Student: The target is a nuclear transport factor 2 family protein from Actinomycetes. The site is a face of its sheet, bordered by loops and helical segments.

Target sequence: MTDHEEICRSWARAWEIASPADFAAQYAEDGIYVDHAFRRAKSARDAIEEHSVIWHKAISNFRIDPREIQPLEDGAFMTFIGRGTFTRDLPIMKATSADIVFHGAVRITIDAAGKIKKTEEYYSTTFAQTGGQESYDLIKAGQA

Starting minibinder: MSRATRRLERLLRRYPDAPPHIVDALKVLLRFARFMDAGGGDTSSVEELAAFFARNYLDQNLP

Here is the predicted structure of the unmutated complex.
């Protein structure tokens, strides 16, 4: 349980500080990266590394701030805030040149060796359509 | 309110005796679902997550 929380925090830090290769190395060789917002999956370290390269070219200064982490028997569930600036097109989406902020969740499944077997991300693609984090926060304005 | 949020509220009521870490996970997920509702984005994947969570951690291993 405790190891699983640290794996989540390391996964988040790796988006900011690790090379794409080191990010992918957190996964088992046959690990799976799933994006449920865009309905896309990447299988094996090479594909996960390539995804990291693409993401960082598009989203400048990308970082993930963990919010809540709940260890589970086979991994953990974490909510987070993603931040960056959308400066170059993603393959399926035009850049806005705006700062982005989005809230997301990830389910991380961990194998017996402590490698990530699978990550599954959940978030809204609204950041890609509306841009700016303040607009996104104002959409939440019904919060009291 | 999204279907995801309604499902998560119902799960919390239905499984009051679930293990504490599972209850805590449901509460985390509920807070996330409520945030997504306020943001106005597509919540269909959050509904899928809620259903998957219930099957994997509440129903699947309860005989």
């Amino acid at each position: 349980m405790t190891d699983h929380e640290e794996i989540c925090r390391s996964w988040a830090r790796a988006w900011e500080i690790a090379s794409p290769a080191d990010f992918a190395a957190q996964y088992a060789e046959d690990g799976i990266y799933v994006d449920h917002a865009f309905r896309r999956a990447k299988s094996a370290r090479d594909a996960i590394e390539e995804h990291s390269v693409i993401w960082h070219k598009a989203i400048s200064n990308f970082r993930i701030d963990p919010r809540e982490i709940q260890p589970l028997e086979d991994g953990a569930f974490m909510t987070f805030i993603g931040r960056g600036t959308f400066t170059r097109d993603l393959p399926i989406m035009k850049a806005t040149s705006a700062d982005i902020v989005f809230h997301g969740a990830v389910r991380i499944t961990i194998d017996a060796a402590g490698k990530i077997k699978k990550t599954e991300e959940y978030y809204s693609t609204t950041f890609a359509q509306t841009g700016g984090q303040e607009s996104y926060d104002l959409i939440k304005a019904g919060q009291a | 309110m999204s279907r995801a949020t309604r499902r998560l509220e119902r799960l919390l009521r239905r499984y009051p005796d679930a293990p504490p870490h599972i209850v805590d996970a449901l509460k985390v997920l509920l807070r996330f679902a409520r945030f997504m509702d306020a943001g106005g984005g597509d919540t269909s994947s959050v509904e899928e997550l809620a259903a998957f969570f219930a099957r994997n951690y509440l129903d699947q291993n309860l005989p």

How are mutations judged?

Tutor: Each trial mutates the running best and is compared with it. All structures and outcomes are computed predictions, with no affinity measured.

Student: Binder Leu49, in helix 3, rests against target Phe77 and Tyr122. What does Leu49Val do?

Tutor: It is expected to reduce affinity sharply, and no reliable pose emerges. Valine is probably too short to fill the space by those rings.

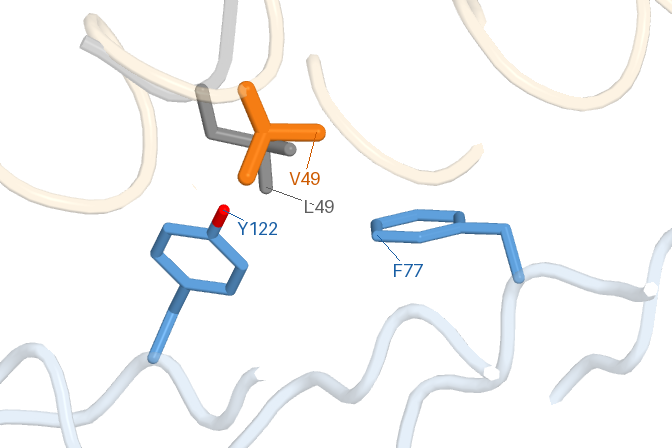
Leu49Val overlaid on the earlier pose, with the old side chain gray, the new one orange, and target Phe77 and Tyr122 blue. These views use one predicted model apiece and draw its polar contacts as dashes; the discussion ignores those that don't recur across predictions.

Student: In binder helix 2, Phe32 covers target Thr79, His103, Gly104, Ala105 and Tyr122, while Phe35 meets target His103 and Tyr136. What about Phe32Thr with Phe35Asn?

Tutor: The pair is expected to reduce affinity greatly. The binder's placement becomes uncertain. Small polar groups likely cannot replace broad aromatic surfaces, though neither mutation is tested alone.

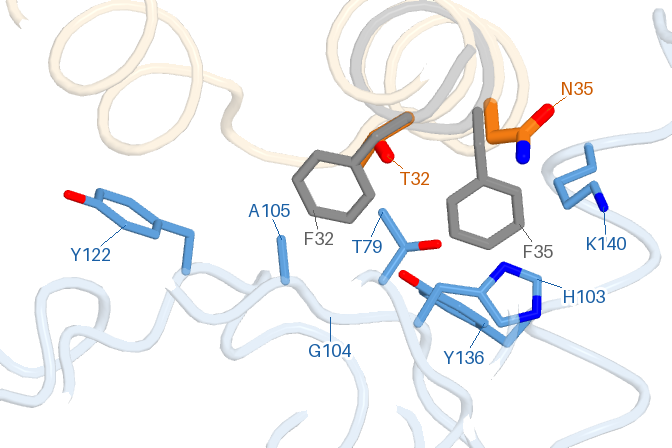
Phe32Thr and Phe35Asn overlaid on the earlier pose, near target Thr79, His103, Tyr122 and Tyr136.

Student: Binder Ser45, in helix 3, touches target His36 and Tyr122. How does Ser45Asp fare?

Tutor: It is expected to enhance affinity and joins the running best. Aspartate keeps both contacts and adds a salt bridge to target Arg39. That charge pairing plausibly outweighs packing lost at target Ser124 and Asp74.

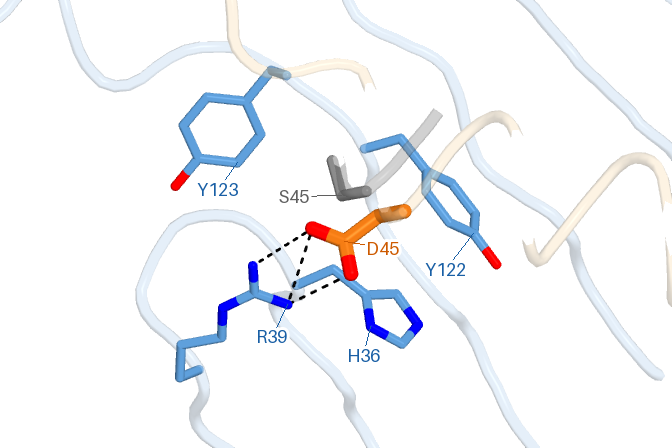
Ser45Asp with target His36, Arg39 and Tyr122.

Student: In helix 2, binder Ala25 lies against target Gln70, and binder Leu29 against target Phe77. What follows from Ala25Trp with Leu29Met?

Tutor: A large reduction in affinity is expected. Tryptophan reaches target Gln70, Leu72 and Phe77, and methionine keeps leucine's contact. However, binder Phe52 and Tyr57 lose their packing on target Arg107 and Leu72, respectively, so added bulk may displace helix 3.

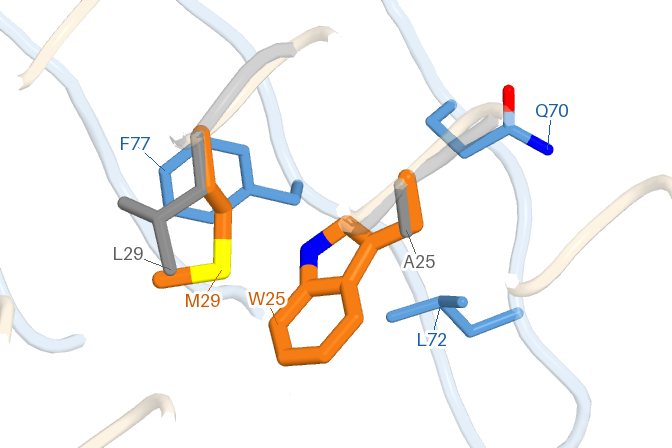
Ala25Trp and Leu29Met with target Gln70, Leu72 and Phe77.

Student: Binder His21, in helix 2, has a backbone hydrogen bond with target Gln70, and both touches and hydrogen-bonds target Glu73. What about His21Ala?

Tutor: That is expected to reduce affinity steeply. Alanine only grazes target Gln70, Pro71 and Leu72, and binder Phe53 leaves target Phe77. Losing the hydrogen bonds probably loosens this end of the helix.

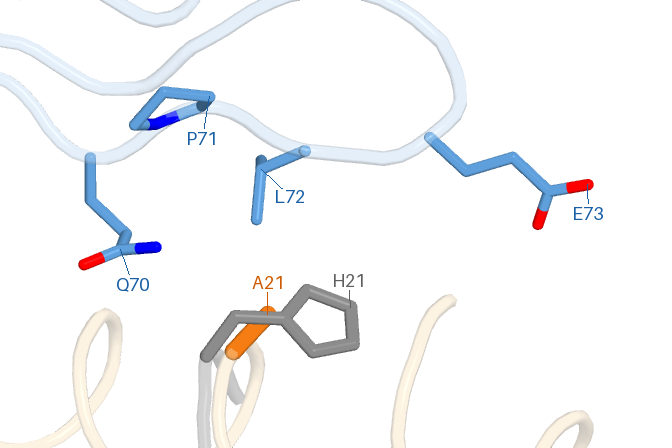
His21Ala with target Gln70, Pro71, Leu72 and Glu73.

Student: Binder Tyr57, in helix 3, leans on target Leu72 and hydrogen-bonds target Asp74. What happens with Tyr57Asn?

Tutor: Expected affinity is greatly reduced, with no dependable pose. Asparagine can form hydrogen bonds, but likely lacks the reach and ring surface to serve both partners.

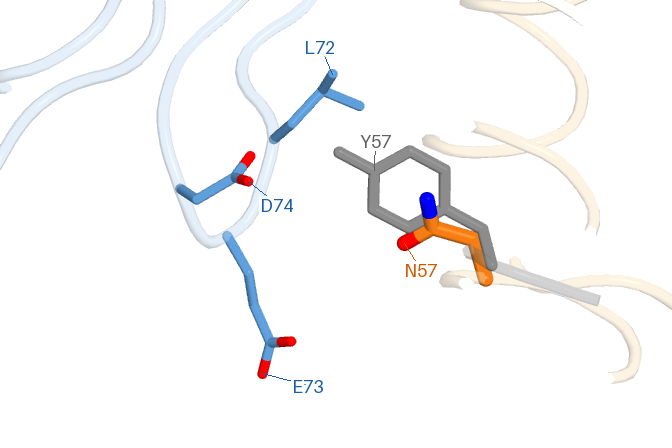
Tyr57Asn with target Leu72, Glu73 and Asp74.

Student: Binder Arg31, in helix 2, forms a salt bridge with target Glu68. And Arg31Tyr?

Tutor: It is expected to reduce affinity severely. The complex cannot be modelled with confidence, perhaps because neutral tyrosine cannot supply the charge pairing.

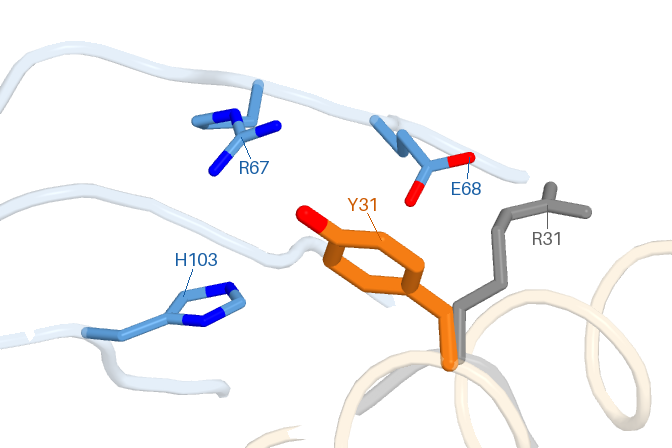
Arg31Tyr overlaid on the earlier pose, near target Arg67, Glu68 and His103.

Student: Back at binder His21, beside target Gln70 and Glu73, what does His21Tyr do?

Tutor: This too is expected to reduce affinity greatly. No trustworthy pose results. The larger ring may not fit where histidine makes its hydrogen bonds.

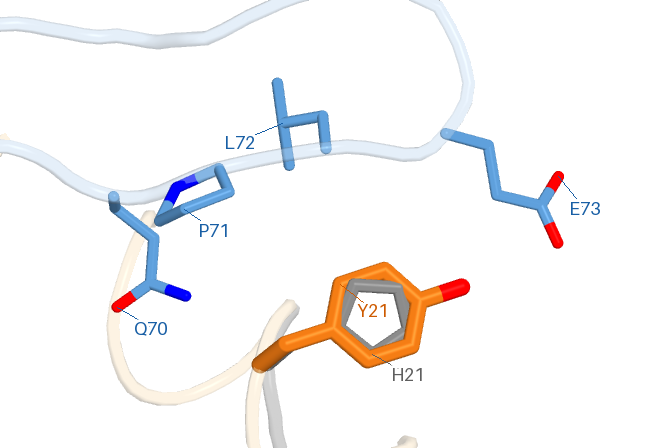
His21Tyr with target Gln70, Pro71, Leu72 and Glu73.

Student: In binder helix 2, Leu29 touches target Phe77, while Gly39 has no steady partner. What about Leu29Ala with Gly39Asp?

Tutor: Together they are expected to enhance affinity, and both are carried forward. Alanine still meets target Phe77, aspartate hydrogen-bonds target Ser124, Thr126 and Ser135, and binder Met36 regains target Ser124. A carboxylate suits that cluster of hydroxyls and may explain the gain, but the trial does not separate the mutations.

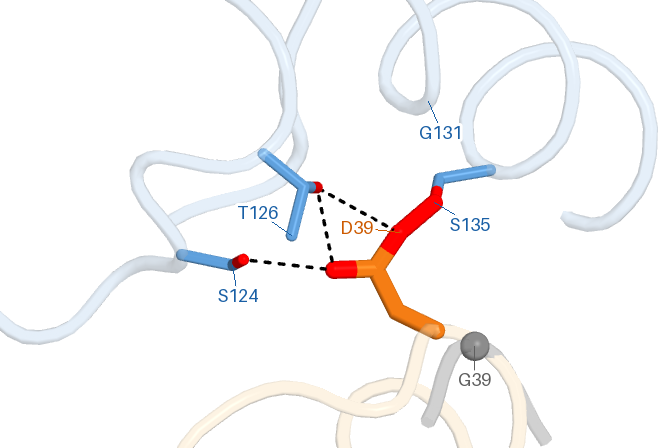
Gly39Asp with target Ser124, Thr126 and Ser135.

Student: Binder Val46, in helix 3, only brushes target Tyr122. How does Val46Leu compare?

Tutor: Leucine is expected to enhance affinity, making a new running best. It packs against that tyrosine, and binder Asp45 gains a hydrogen bond to target His36. The longer hydrophobic side chain seems to close a gap.

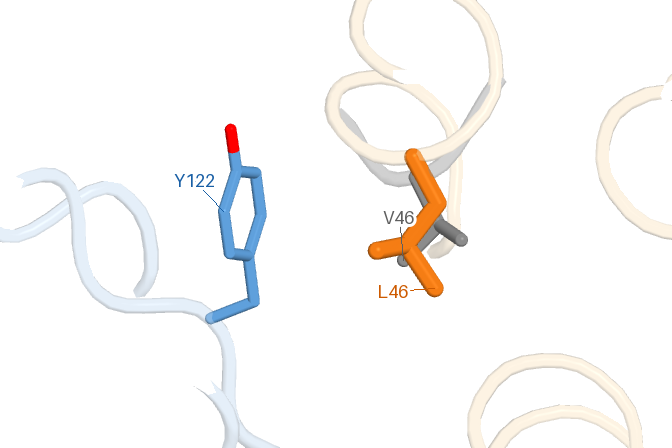
Val46Leu with target Tyr122.

Student: Binder His21 still hydrogen-bonds target Gln70 and Glu73. What does His21Asn give?

Tutor: Affinity is expected to stay about the same, so histidine remains. Asparagine keeps the backbone hydrogen bond with target Gln70 but drops the contacts with target Glu73. Given the alanine and tyrosine results, a medium-sized polar residue that preserves the backbone bond may be enough.

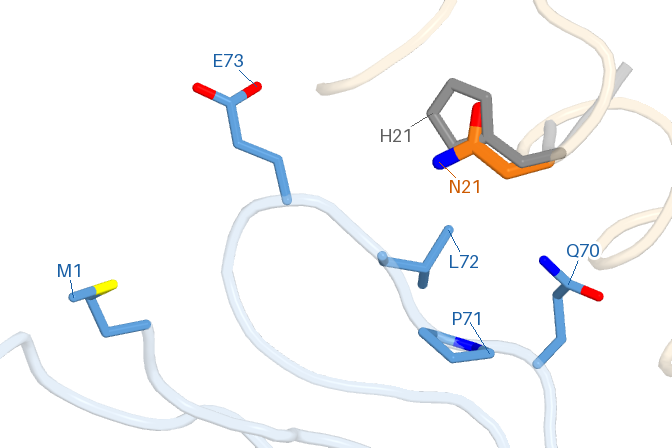
His21Asn with target Gln70, Pro71, Leu72 and Glu73.

Student: Binder Asp24 and Ala25, in helix 2, both sit against target Gln70. What about Asp24Ser with Ala25Asp?

Tutor: They are expected to reduce affinity sharply, and the pose is left unresolved. Moving the charge toward target Leu72 and Phe77 could bury it unfavorably, although removing the original aspartate may also matter.

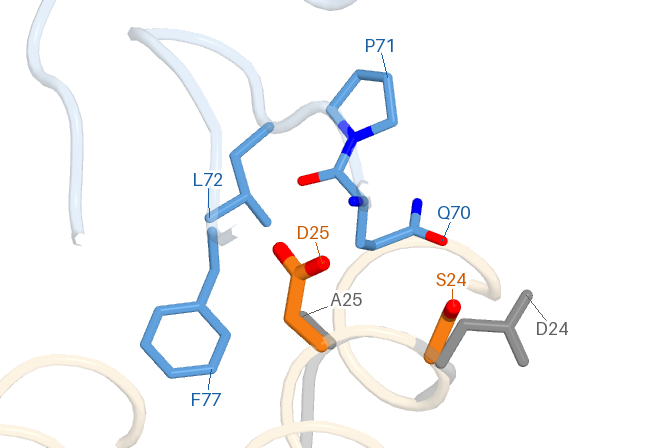
Asp24Ser and Ala25Asp overlaid on the earlier pose, near target Gln70, Leu72 and Phe77.

Student: Binder Ala38, in helix 2, touches target Leu138, and binder Leu49 still meets target Phe77 and Tyr122. How do Ala38Glu and Leu49Ser fare?

Tutor: The expectation is a large reduction in affinity. Glutamate finds no steady partner, while serine touches and hydrogen-bonds target Tyr122 but loses target Phe77. Binder Phe35 also leaves target Ser135 and Leu138. The new hydrogen bond probably cannot repay the lost hydrophobic packing.

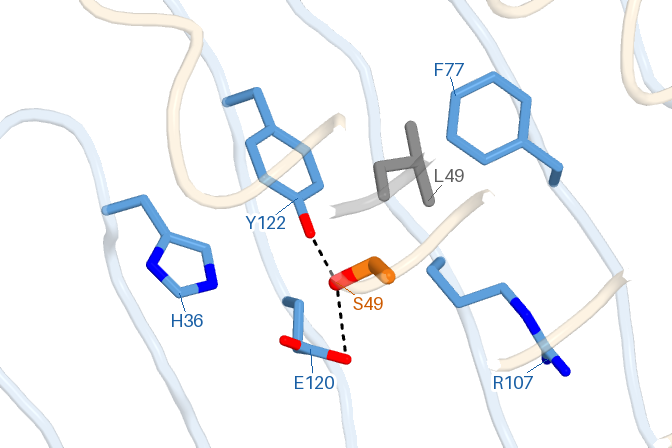
Leu49Ser with target Phe77, Arg107 and Tyr122.

Student: Binder Ala29 rests on target Phe77. What happens with Ala29Gln?

Tutor: It is expected to reduce affinity greatly. Glutamine still touches the ring, but the pose shifts, separating binder His21 from target Glu73 and binder Phe35 from target Ser135. Since leucine also fits here, the polar amide may matter more than size alone.

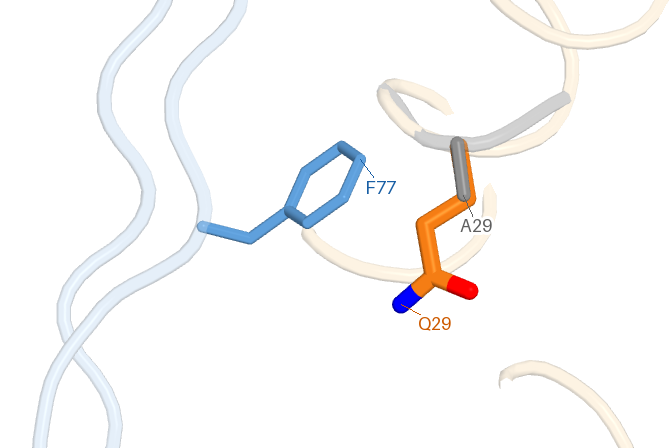
Ala29Gln with target Phe77.

Student: Binder Ala38 and Leu46 contact target Leu138 and Tyr122, respectively. What about Ala38His with Leu46Glu?

Tutor: Expected affinity is steeply reduced. Histidine merely skims target Ser135, glutamate hardly meets target Tyr122, and binder Asp39 loses its hydrogen bonds to target Ser124 and Ser135. Crowding near that polar cluster, charge beside the aromatic ring, or both could be responsible.

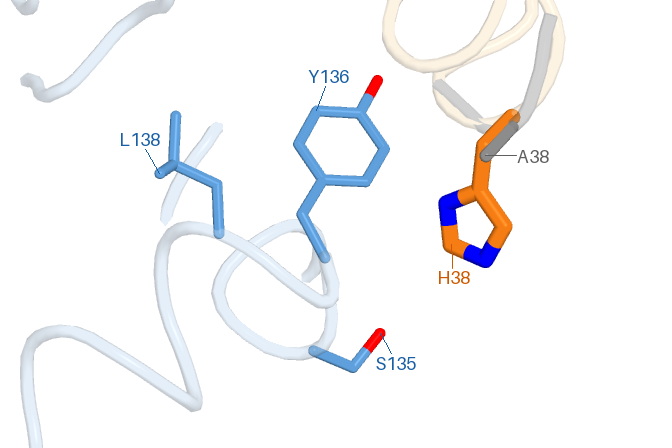
Ala38His with target Ser135, Tyr136 and Leu138.

Student: Binder Asp45 touches target His36 and Tyr122, hydrogen-bonds that histidine and pairs with target Arg39. What does the reversal, Asp45Ser, do?

Tutor: It is expected to reduce affinity, though less drastically than the previous trial. Serine touches target His36, Ala37 and Tyr122 and hydrogen-bonds the backbone of target Tyr123, while contacts elsewhere rearrange. These apparently fail to replace the salt bridge, in agreement with Ser45Asp.

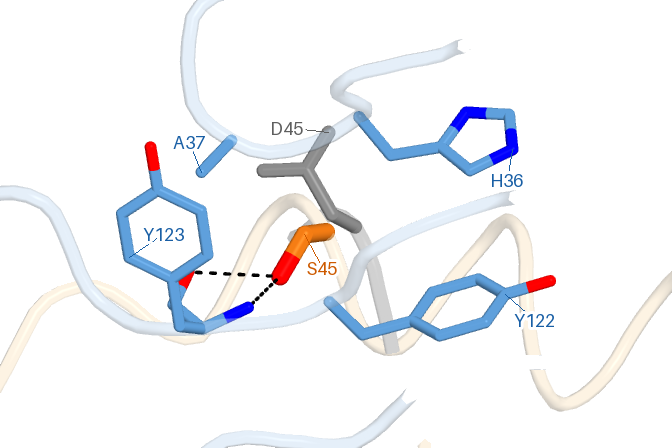
Asp45Ser, with the old binder overlaid on the new pose, near target His36, Ala37, Tyr122 and Tyr123.

Student: Binder Asp39 hydrogen-bonds target Ser124, Thr126 and Ser135, and binder Asp42, in a loop, forms a salt bridge with target Arg39. And Asp39Leu with Asp42Ala?

Tutor: The combination is expected to reduce affinity severely. No convincing pose is found. Neither replacement can make those polar interactions, a likely cause, though each mutation's share is unknown.

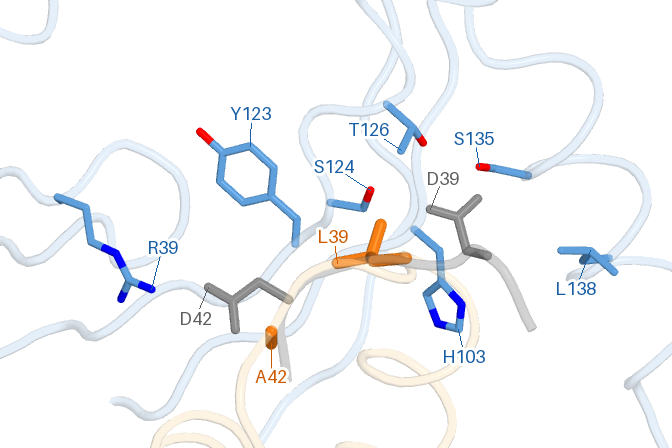
Asp39Leu and Asp42Ala overlaid on the earlier pose, near target Arg39, Ser124, Thr126 and Ser135.

Student: Which design is best overall?

Tutor: The one carrying Leu29Ala, Gly39Asp, Ser45Asp and Val46Leu. Together they are expected to enhance affinity greatly over the start, and the interface is confidently predicted.

Final sequence: MSRATRRLERLLRRYPDAPPHIVDALKVALRFARFMDADGGDTSDLEELAAFFARNYLDQNLP

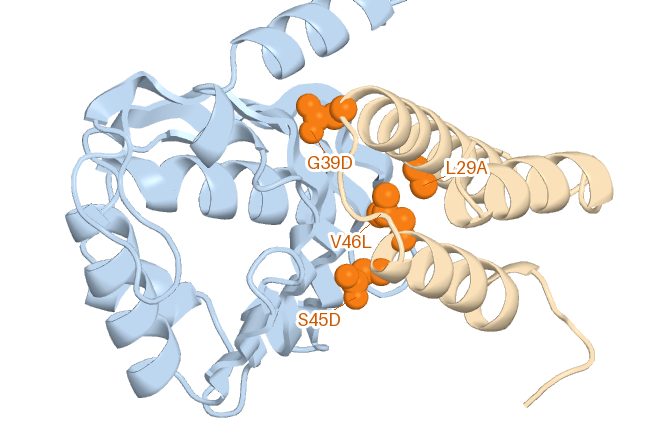
The final complex, with the target pale blue, the binder pale orange and side chains that differ from the start as orange spheres.

Student: What does this target want from a binder?

Tutor: The predictions favor a hydrophobic center. That means aromatic rings at binder positions 32 and 35, around target His103, and leucines at binder positions 46 and 49, long enough between them to cover target Tyr122 and Phe77. Alanine suits binder positions 25, 29 and 38, although much of that evidence comes from paired mutations.

Around this center, they favor matched polar groups: binder Arg31 for target Glu68, binder Asp39 for the target's hydroxyl cluster, and binder Asp45, perhaps with Asp42, for target Arg39. Binder position 57 prefers tyrosine to asparagine, while position 21 accepts histidine or asparagine but neither alanine nor tyrosine.

They disfavor shrinking the large hydrophobic side chains, putting polar groups against target Phe77, crowding the small positions, and removing the charged partners at the rim.